# Fitting a Minibinder to the Helical Surface of a YbaB/EbfC Family Protein

The binding site on this YbaB/EbfC family DNA-binding protein from Micromonosporaceae posed a mixed chemical problem. Its helices displayed aromatic and aliphatic side chains among acidic and basic ones, so a binder had to cover nonpolar surface without stranding the charges beside it. All structures and outcomes described here were computed, and real binding may differ from these predictions.

Target sequence: MLGDERDLDEAERWVDSWETQIEERLRRARELSQRVSELTATGRSGDGLVEVTVTGSGTITGLWLDEGIRRQPADRTSEQILAVIRQAMAELATRVARVTEETVGADSDTGRAVISSYAHRVPPVAEDDRDGRR

Starting binder sequence: SDERRKEIKELADKAIEKLEAFAKKYPDNPVILARIKRIQKRILESVEDAGNPAQAEIYFFFAREVLNSI

The predicted pose of the binder on its target:
């Protein structure tokens, strides 16, 4: 009777099940990590004069300017660059959300945290500086 | 990065305390605790071995999820 109160078989089955689940979830988190490290996103201005590329780490690795920027005020080009960076970061966040759903699931604690982290990296729109530029 | 390493270590210490309380139900079976500690170690190593900040952040969130679930 006392030996049955210490059912080691149930404890070992619990640990086996728990370990198996954690190993699968870790495999999925590693897949997310690898796929995010390989992501890029590109933003482009509507007039085609500005293009920006960002990586999954959020690093800007490409900035391309068409010669047409020479026919506009410099502050317009600056505004386009900032808008295109925001666009690229928003696209990156969308791509990360998709990979997250495909790997760890968007409703997992890890998935929600990753999606939120990338959403918060998107730069805000800077409306307050409009009058101060010259 | 040092602040995140410190945070995850504190979570791991708390998780170990919870697991030791669980293992007290099975005092003659040290394998249960050892298996659980091995999994925690693998998770923590993933955080430390991440190749860039984005990977480290993902592993931090995963480690937190697992350690809080214990």
């Amino acid at each position: 009777m006392l030996g049955d109160e210490r059912d080691l078989d149930e404890a070992e089955r619990w640990v086996d099940s728990w370990e198996t689940q954690i190993e699968e979830r870790l495999r999925r988190a590693r897949e997310l990590s690898q796929r995010v490290s390989e992501l890029t996103a590109t933003g482009r201005s509507g007039d085609g004069l500005v293009e920006v590329t960002v990586t999954g780490s959020g690093t800007i690795t490409g900035l391309w300017l068409d010669e047409g920027i020479r026919r506009q005020p410099a502050d317009r080009t600056s505004e386009q660059i900032l808008a295109v960076i925001r666009q690229a970061m928003a696209e990156l966040a969308t791509r990360v959300a998709r990979v997250t759903e495909e790997t760890v699931g968007a409703d997992s604690d890890t998935g929600r945290a990753v999606i939120s982290s990338y959403a918060h990296r998107v730069p805000p729109v800077a409306e307050d500086d409009r009058d101060g530029r010259r | 990065s040092d602040e995140r390493r410190k945070e995850i270590k504190e979570l791991a210490d708390k998780a170990i305390e919870k697991l030791e309380a669980f293992a007290k139900k099975y005092p003659d079976n040290p394998v249960i605790l050892a298996r659980i500690k091995r999994i925690q170690k693998r998770i923590l190593e993933s955080v430390e071995d991440a190749g860039n900040p984005a990977q480290a952040e993902i592993y931090f969130f995963f480690a937190r999820e697992v350690l809080n679930s214990i």

The binder was a 70-residue, three-helix protein. Its first two helices and their connecting loop faced the target's acidic N-terminal stretch, including W14, V15 and W18. Its third helix lay against target residues 22–37 and 109–121. Each trial introduced mutations into the best design so far, called the parent, and was compared with it. Mutations always refer to the binder.

## 1. R35->H + R42->A + I58->T

In helix 2, R35 formed salt bridges with target D16 and E19, and R42 with target E23. In helix 3, I58 packed against target L32, S33 and V36. The combination ranked lower and was discarded. H35 hydrogen-bonded to target E19, A42 made only marginal contact, and T58 met target A29 and L32. Lost charge pairs or a polar threonine on nonpolar surface could each have contributed.

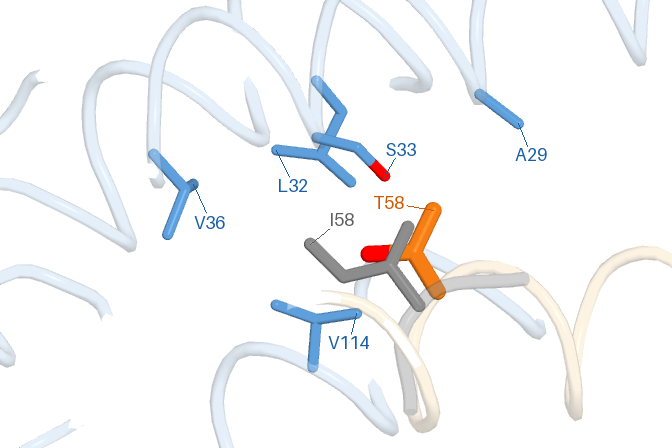
I58->T near target A29, L32, S33, V36 and V114, with the old side chain gray, the new one orange and target residues blue. Here and below, any dashes link polar atoms that lie close in one sampled model; a bond that most other predictions lack is treated as absent in the text.

## 2. N29->R

N29, in the loop before helix 2, hydrogen-bonded to target E12. Arginine was predicted to be helpful, and this variant became the parent. R29 formed a salt bridge with target E12 and rested against L8. Its positive tip probably suited the acidic surroundings, while its long stem covered the leucine.

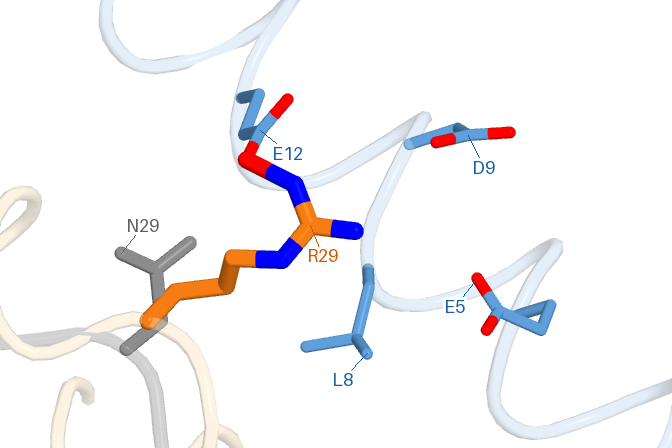
N29->R with target E5, L8, D9 and E12.

## 3. Q55->L + I58->R

Binder Q55 hydrogen-bonded to target S33 and touched S37, while I58 lay against target L32, S33 and V36. Predicted binding was far weaker, and the parent was kept. No reliable binding arrangement emerged. Arginine may have pushed a charge into a nonpolar patch, although leucine also removed a hydrogen-bonding group.

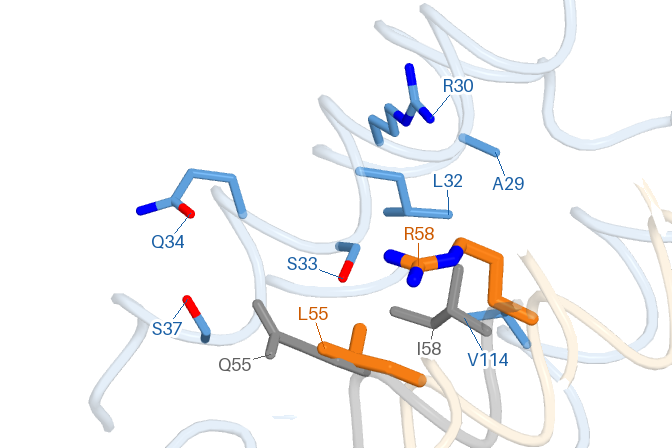
Q55->L + I58->R overlaid on the parent's pose, near target A29, R30, L32, S33, Q34, S37 and V114.

## 4. F22->P

F22, in helix 1, packed against target W14. Proline was predicted to be harmful and was not retained. P22 made no persistent contact, and binder Q55 lost its hydrogen bond to target S33. Proline removed an aromatic contact and, lacking a backbone amide hydrogen, may also have distorted the helix.

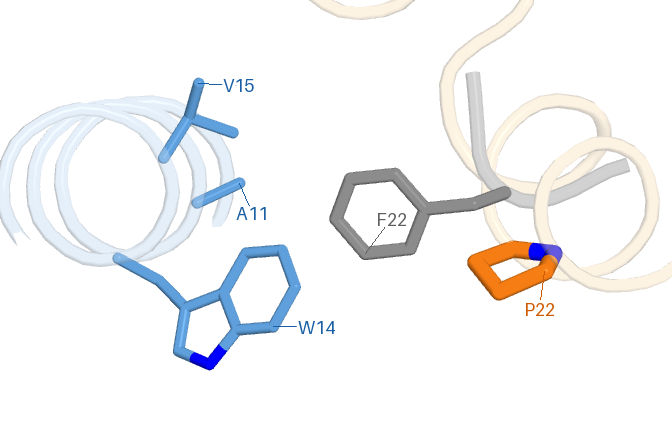
F22->P beside target A11, W14 and V15.

## 5. R35->M

Binder R35 touched target V15 and paired with D16 and E19. The methionine variant ranked lower, leaving the parent in place. M35 packed against target V15 and D16 but formed no salt bridges, suggesting that this position needed a polar group for the nearby carboxylates.

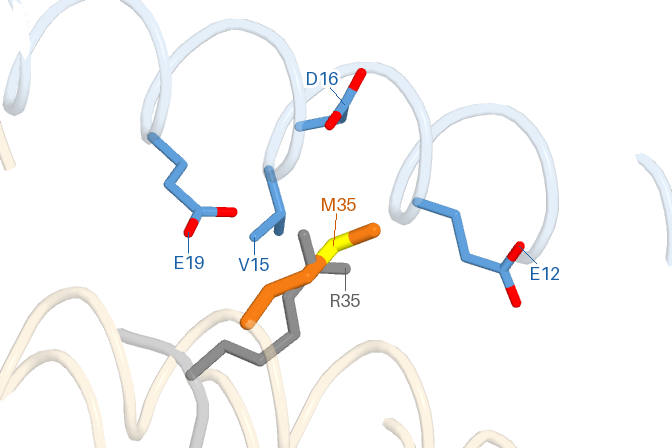
R35->M among target E12, V15, D16 and E19.

## 6. R29->L + F62->Y + E65->P

Binder R29 engaged target L8 and E12, and F62 covered target R25, L26 and A29. Binder E65 paired with target R25 and hydrogen-bonded to the side chain and backbone of T110. The set was predicted to be severely damaging and was dropped. The binder could not be placed with confidence. Removing both charged side chains and putting proline into helix 3 were plausible but inseparable causes.

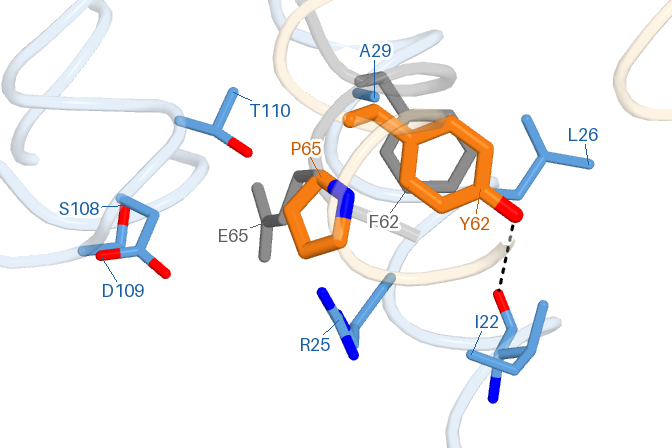
F62->Y + E65->P near target I22, R25, L26, A29, S108, D109 and T110.

## 7. R64->M

R64, in helix 3, only grazed target A113. Methionine was predicted to be harmless but offered no advantage, so the parent stayed. M64 had no lasting target contact, consistent with a peripheral position.

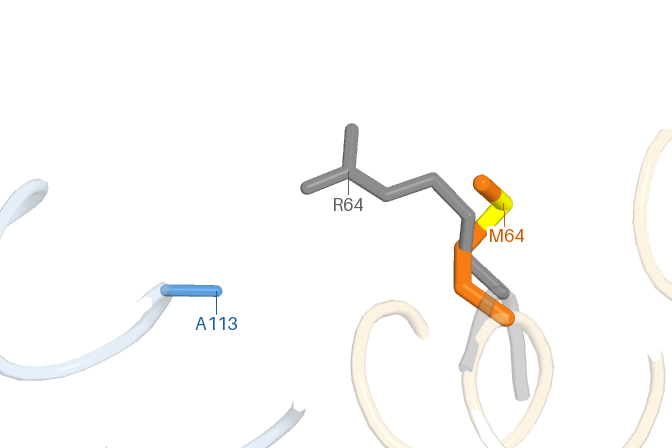
R64->M near target A113.

## 8. R35->K + F62->I + E65->Y

Binder R35 bridged target D16 and E19, F62 covered target R25, L26 and A29, and E65 linked target R25 and T110. Predicted binding was weaker, and the variant was set aside. K35 kept its salt bridge to target D16 but not E19, and I62 touched only target L26. Y65 turned toward target W18, I22 and R25 and hydrogen-bonded to Q21. These new contacts apparently did not offset the losses, which included the bond from binder E57 to target S117.

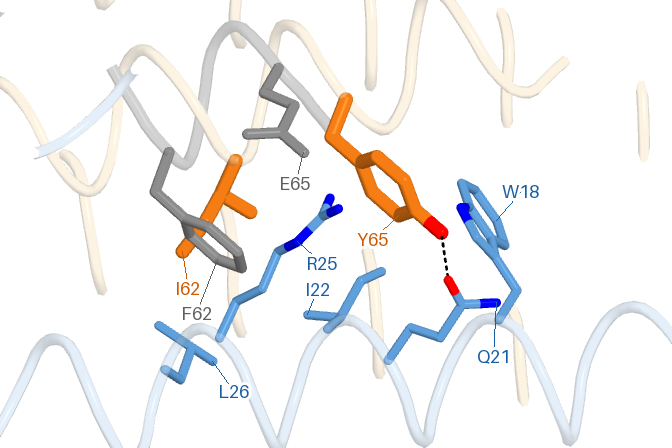
F62->I + E65->Y with target W18, Q21, I22, R25 and L26, the parent binder overlaid on the new pose.

## 9. I32->R + I43->L + E65->V

In helix 2, I32 packed against target E12 and V15, and I43 brushed target I22. Binder E65 bonded to target R25 and T110. This variant ranked far lower and was rejected. Its position on the target was uncertain. Valine could not reproduce the glutamate's polar bonds, but arginine beside target V15 may also have interfered.

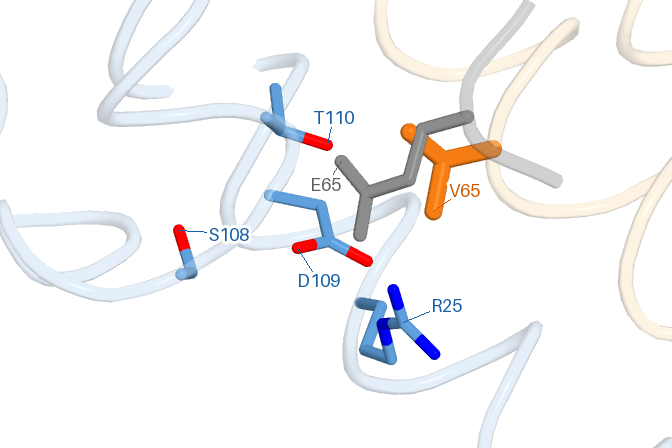
E65->V near target R25, S108, D109 and T110.

## 10. I36->M + F62->Y + E65->M

Binder I36 touched target W18, F62 rested on target R25, L26 and A29, and E65 engaged target R25, D109 and T110. The mutations were predicted to be very harmful, and none was kept. M36 added contact with target W14, while Y62 preserved its packing and hydrogen-bonded to the backbone of target I22. M65 touched only target D109. Losing the glutamate's bonds was a plausible cause, although the other mutations could not be excluded.

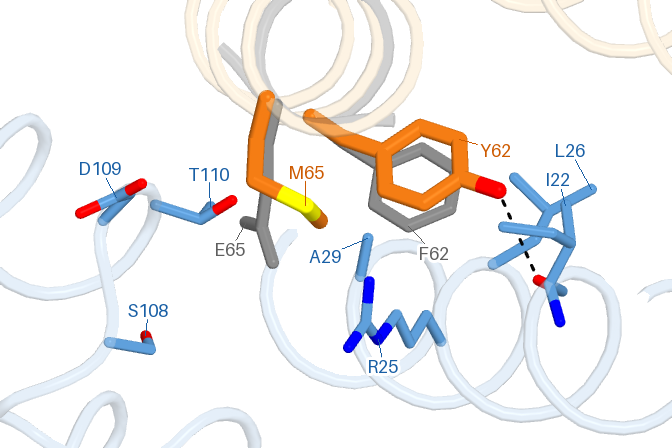
F62->Y + E65->M beside target I22, R25, L26, A29, S108, D109 and T110.

## 11. I70->N

The binder's terminal I70 lay against target W18. Asparagine ranked lower and was not adopted. N70 still touched the tryptophan and gained hydrogen bonds to target S17 and Q21, but binder F62 lost contact with target L26. Exposed hydrogen bonds, which compete with water, may have been worth less than nonpolar cover of the ring.

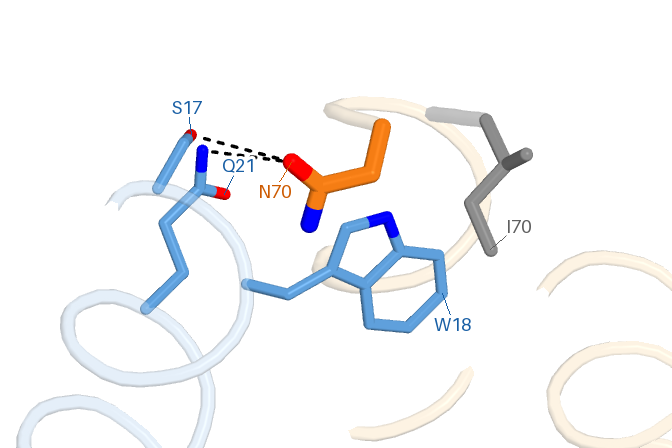
I70->N with target S17, W18 and Q21.

## 12. V66->D

V66, in helix 3, packed against target I22. With aspartate, predicted binding was much weaker, so the parent remained. No dependable pose was found, probably because burying a carboxylate against isoleucine carried a large desolvation cost.

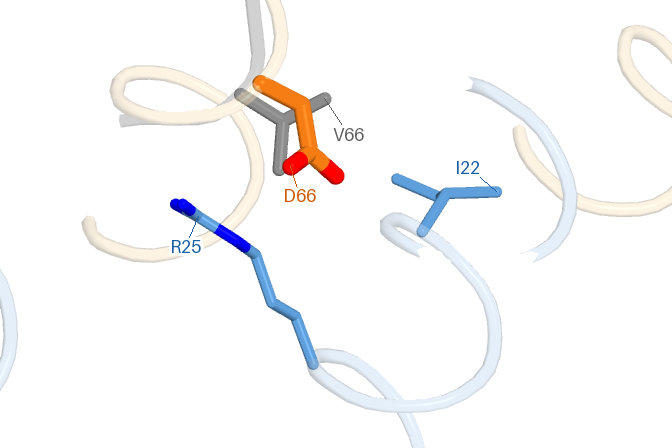
V66->D near target I22 and R25.

## 13. I36->K + R42->Q + S46->A

Along helix 2, I36 touched target W18, R42 paired with target E23 but lay near the like-charged R30, and S46 skimmed target L26 and R30. The set was predicted to be tolerated, without displacing the parent. K36 still met target W18, whereas Q42 and A46 made only glancing contacts. Relief of repulsion may have balanced the lost salt bridge.

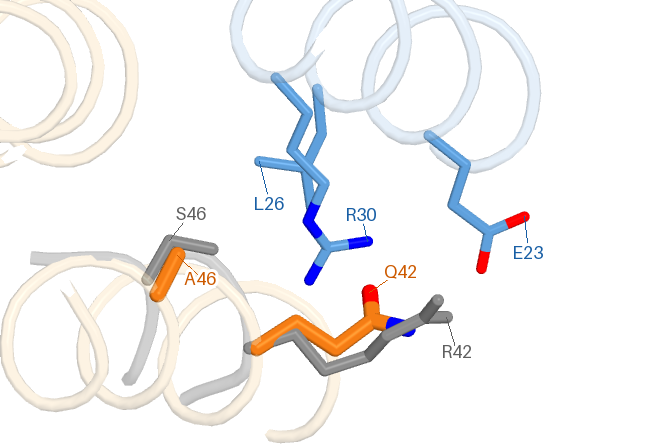
R42->Q + S46->A near target E23, L26 and R30.

## 14. E65->D

Binder E65 paired with target R25, touched D109 and hydrogen-bonded to T110. Aspartate ranked about the same, and the parent was retained. D65 preserved these interactions despite sitting near the like charge of target D109. The carboxylate therefore seemed more important than side-chain length.

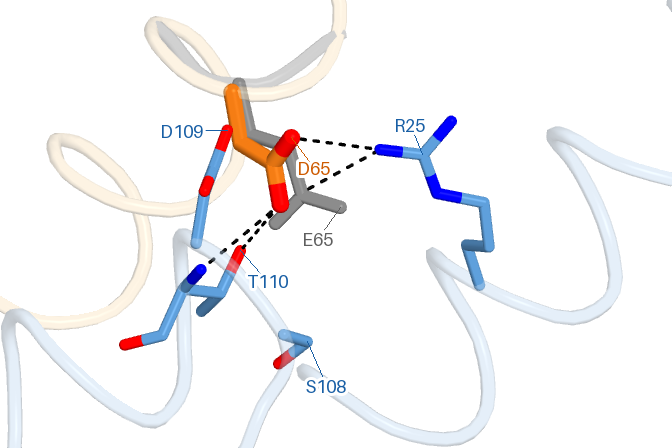
E65->D with target R25, S108, D109 and T110.

## 15. Q55->K + A63->L

In helix 3, Q55 hydrogen-bonded to target S33 and touched S37, while A63 made no regular target contact. Predicted binding was far stronger, and the pair entered the parent. K55 extended across target S33, Q34 and S37 and hydrogen-bonded to Q34. L63 stayed clear of the target. Lysine may have improved the fit and leucine may have stabilized the binder, but neither was tested alone.

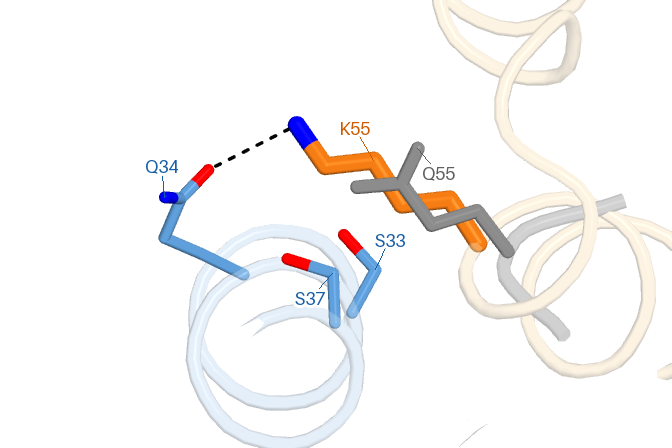
Q55->K beside target S33, Q34 and S37.

## 16. R35->H + I36->V + I58->V

In this parent, R35 paired with target D16 and E19, I36 grazed target V15, and I58 touched target L32, S33, V36 and V114. The combination was predicted to be advantageous and was carried forward. H35 kept its packing and hydrogen-bonded to target E19, V36 remained marginal, and V58 settled against target A29, L32 and S33. Binder R38 and E57 gained packing on target E19 and S117, respectively. Smaller side chains may have allowed closer seating, though no single mutation could be credited. Histidine had also appeared in the lower-ranked trial 1, with different accompanying mutations.

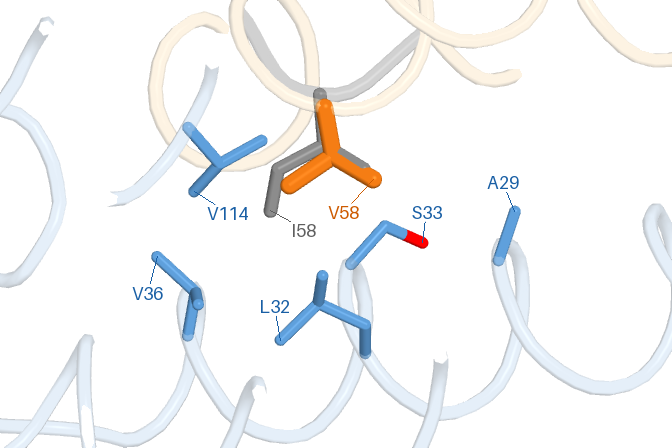
I58->V among target A29, L32, S33, V36 and V114.

## What the target required of a binder

The best design carried N29->R + R35->H + I36->V + Q55->K + I58->V + A63->L. It ranked far higher than the start and had a confidently predicted interface.

Final binder sequence: SDERRKEIKELADKAIEKLEAFAKKYPDRPVILAHVKRIQKRILESVEDAGNPAKAEVYFFFLREVLNSI

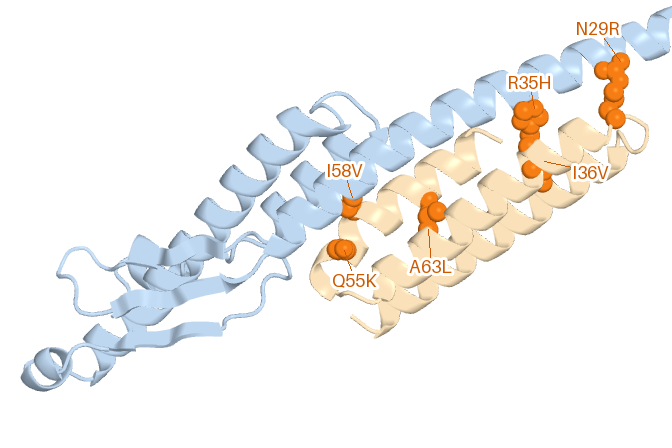
The final complex, with the target pale blue, the binder pale orange and side chains that differ from the start shown as orange spheres.

The predictions favored nonpolar cover of the target's exposed hydrophobic residues: binder F22 on target W14, V66 on target I22, I70 on target W18, and a compact aliphatic residue at binder position 58 near target L32. Binder I32, I39, F61 and F62 completed this surface, although none was tested alone.

Around it, they favored matched polar groups: arginine at binder position 29 for target E5, D9 and E12, a residue at 35 able to bond to target E19, and a carboxylate at 65 for target R25 and T110. Lysine at 55 and leucine at 63 were favored as a pair, while binder positions 36, 42, 46 and 64 appeared permissive.

The predictions argued against proline in the contacting helices, charge at binder position 66 and possibly 58, and trading nonpolar cover of target W18 for exposed hydrogen bonds. Every variant lacking the carboxylate at binder position 65 also ranked lower, though always with other mutations present.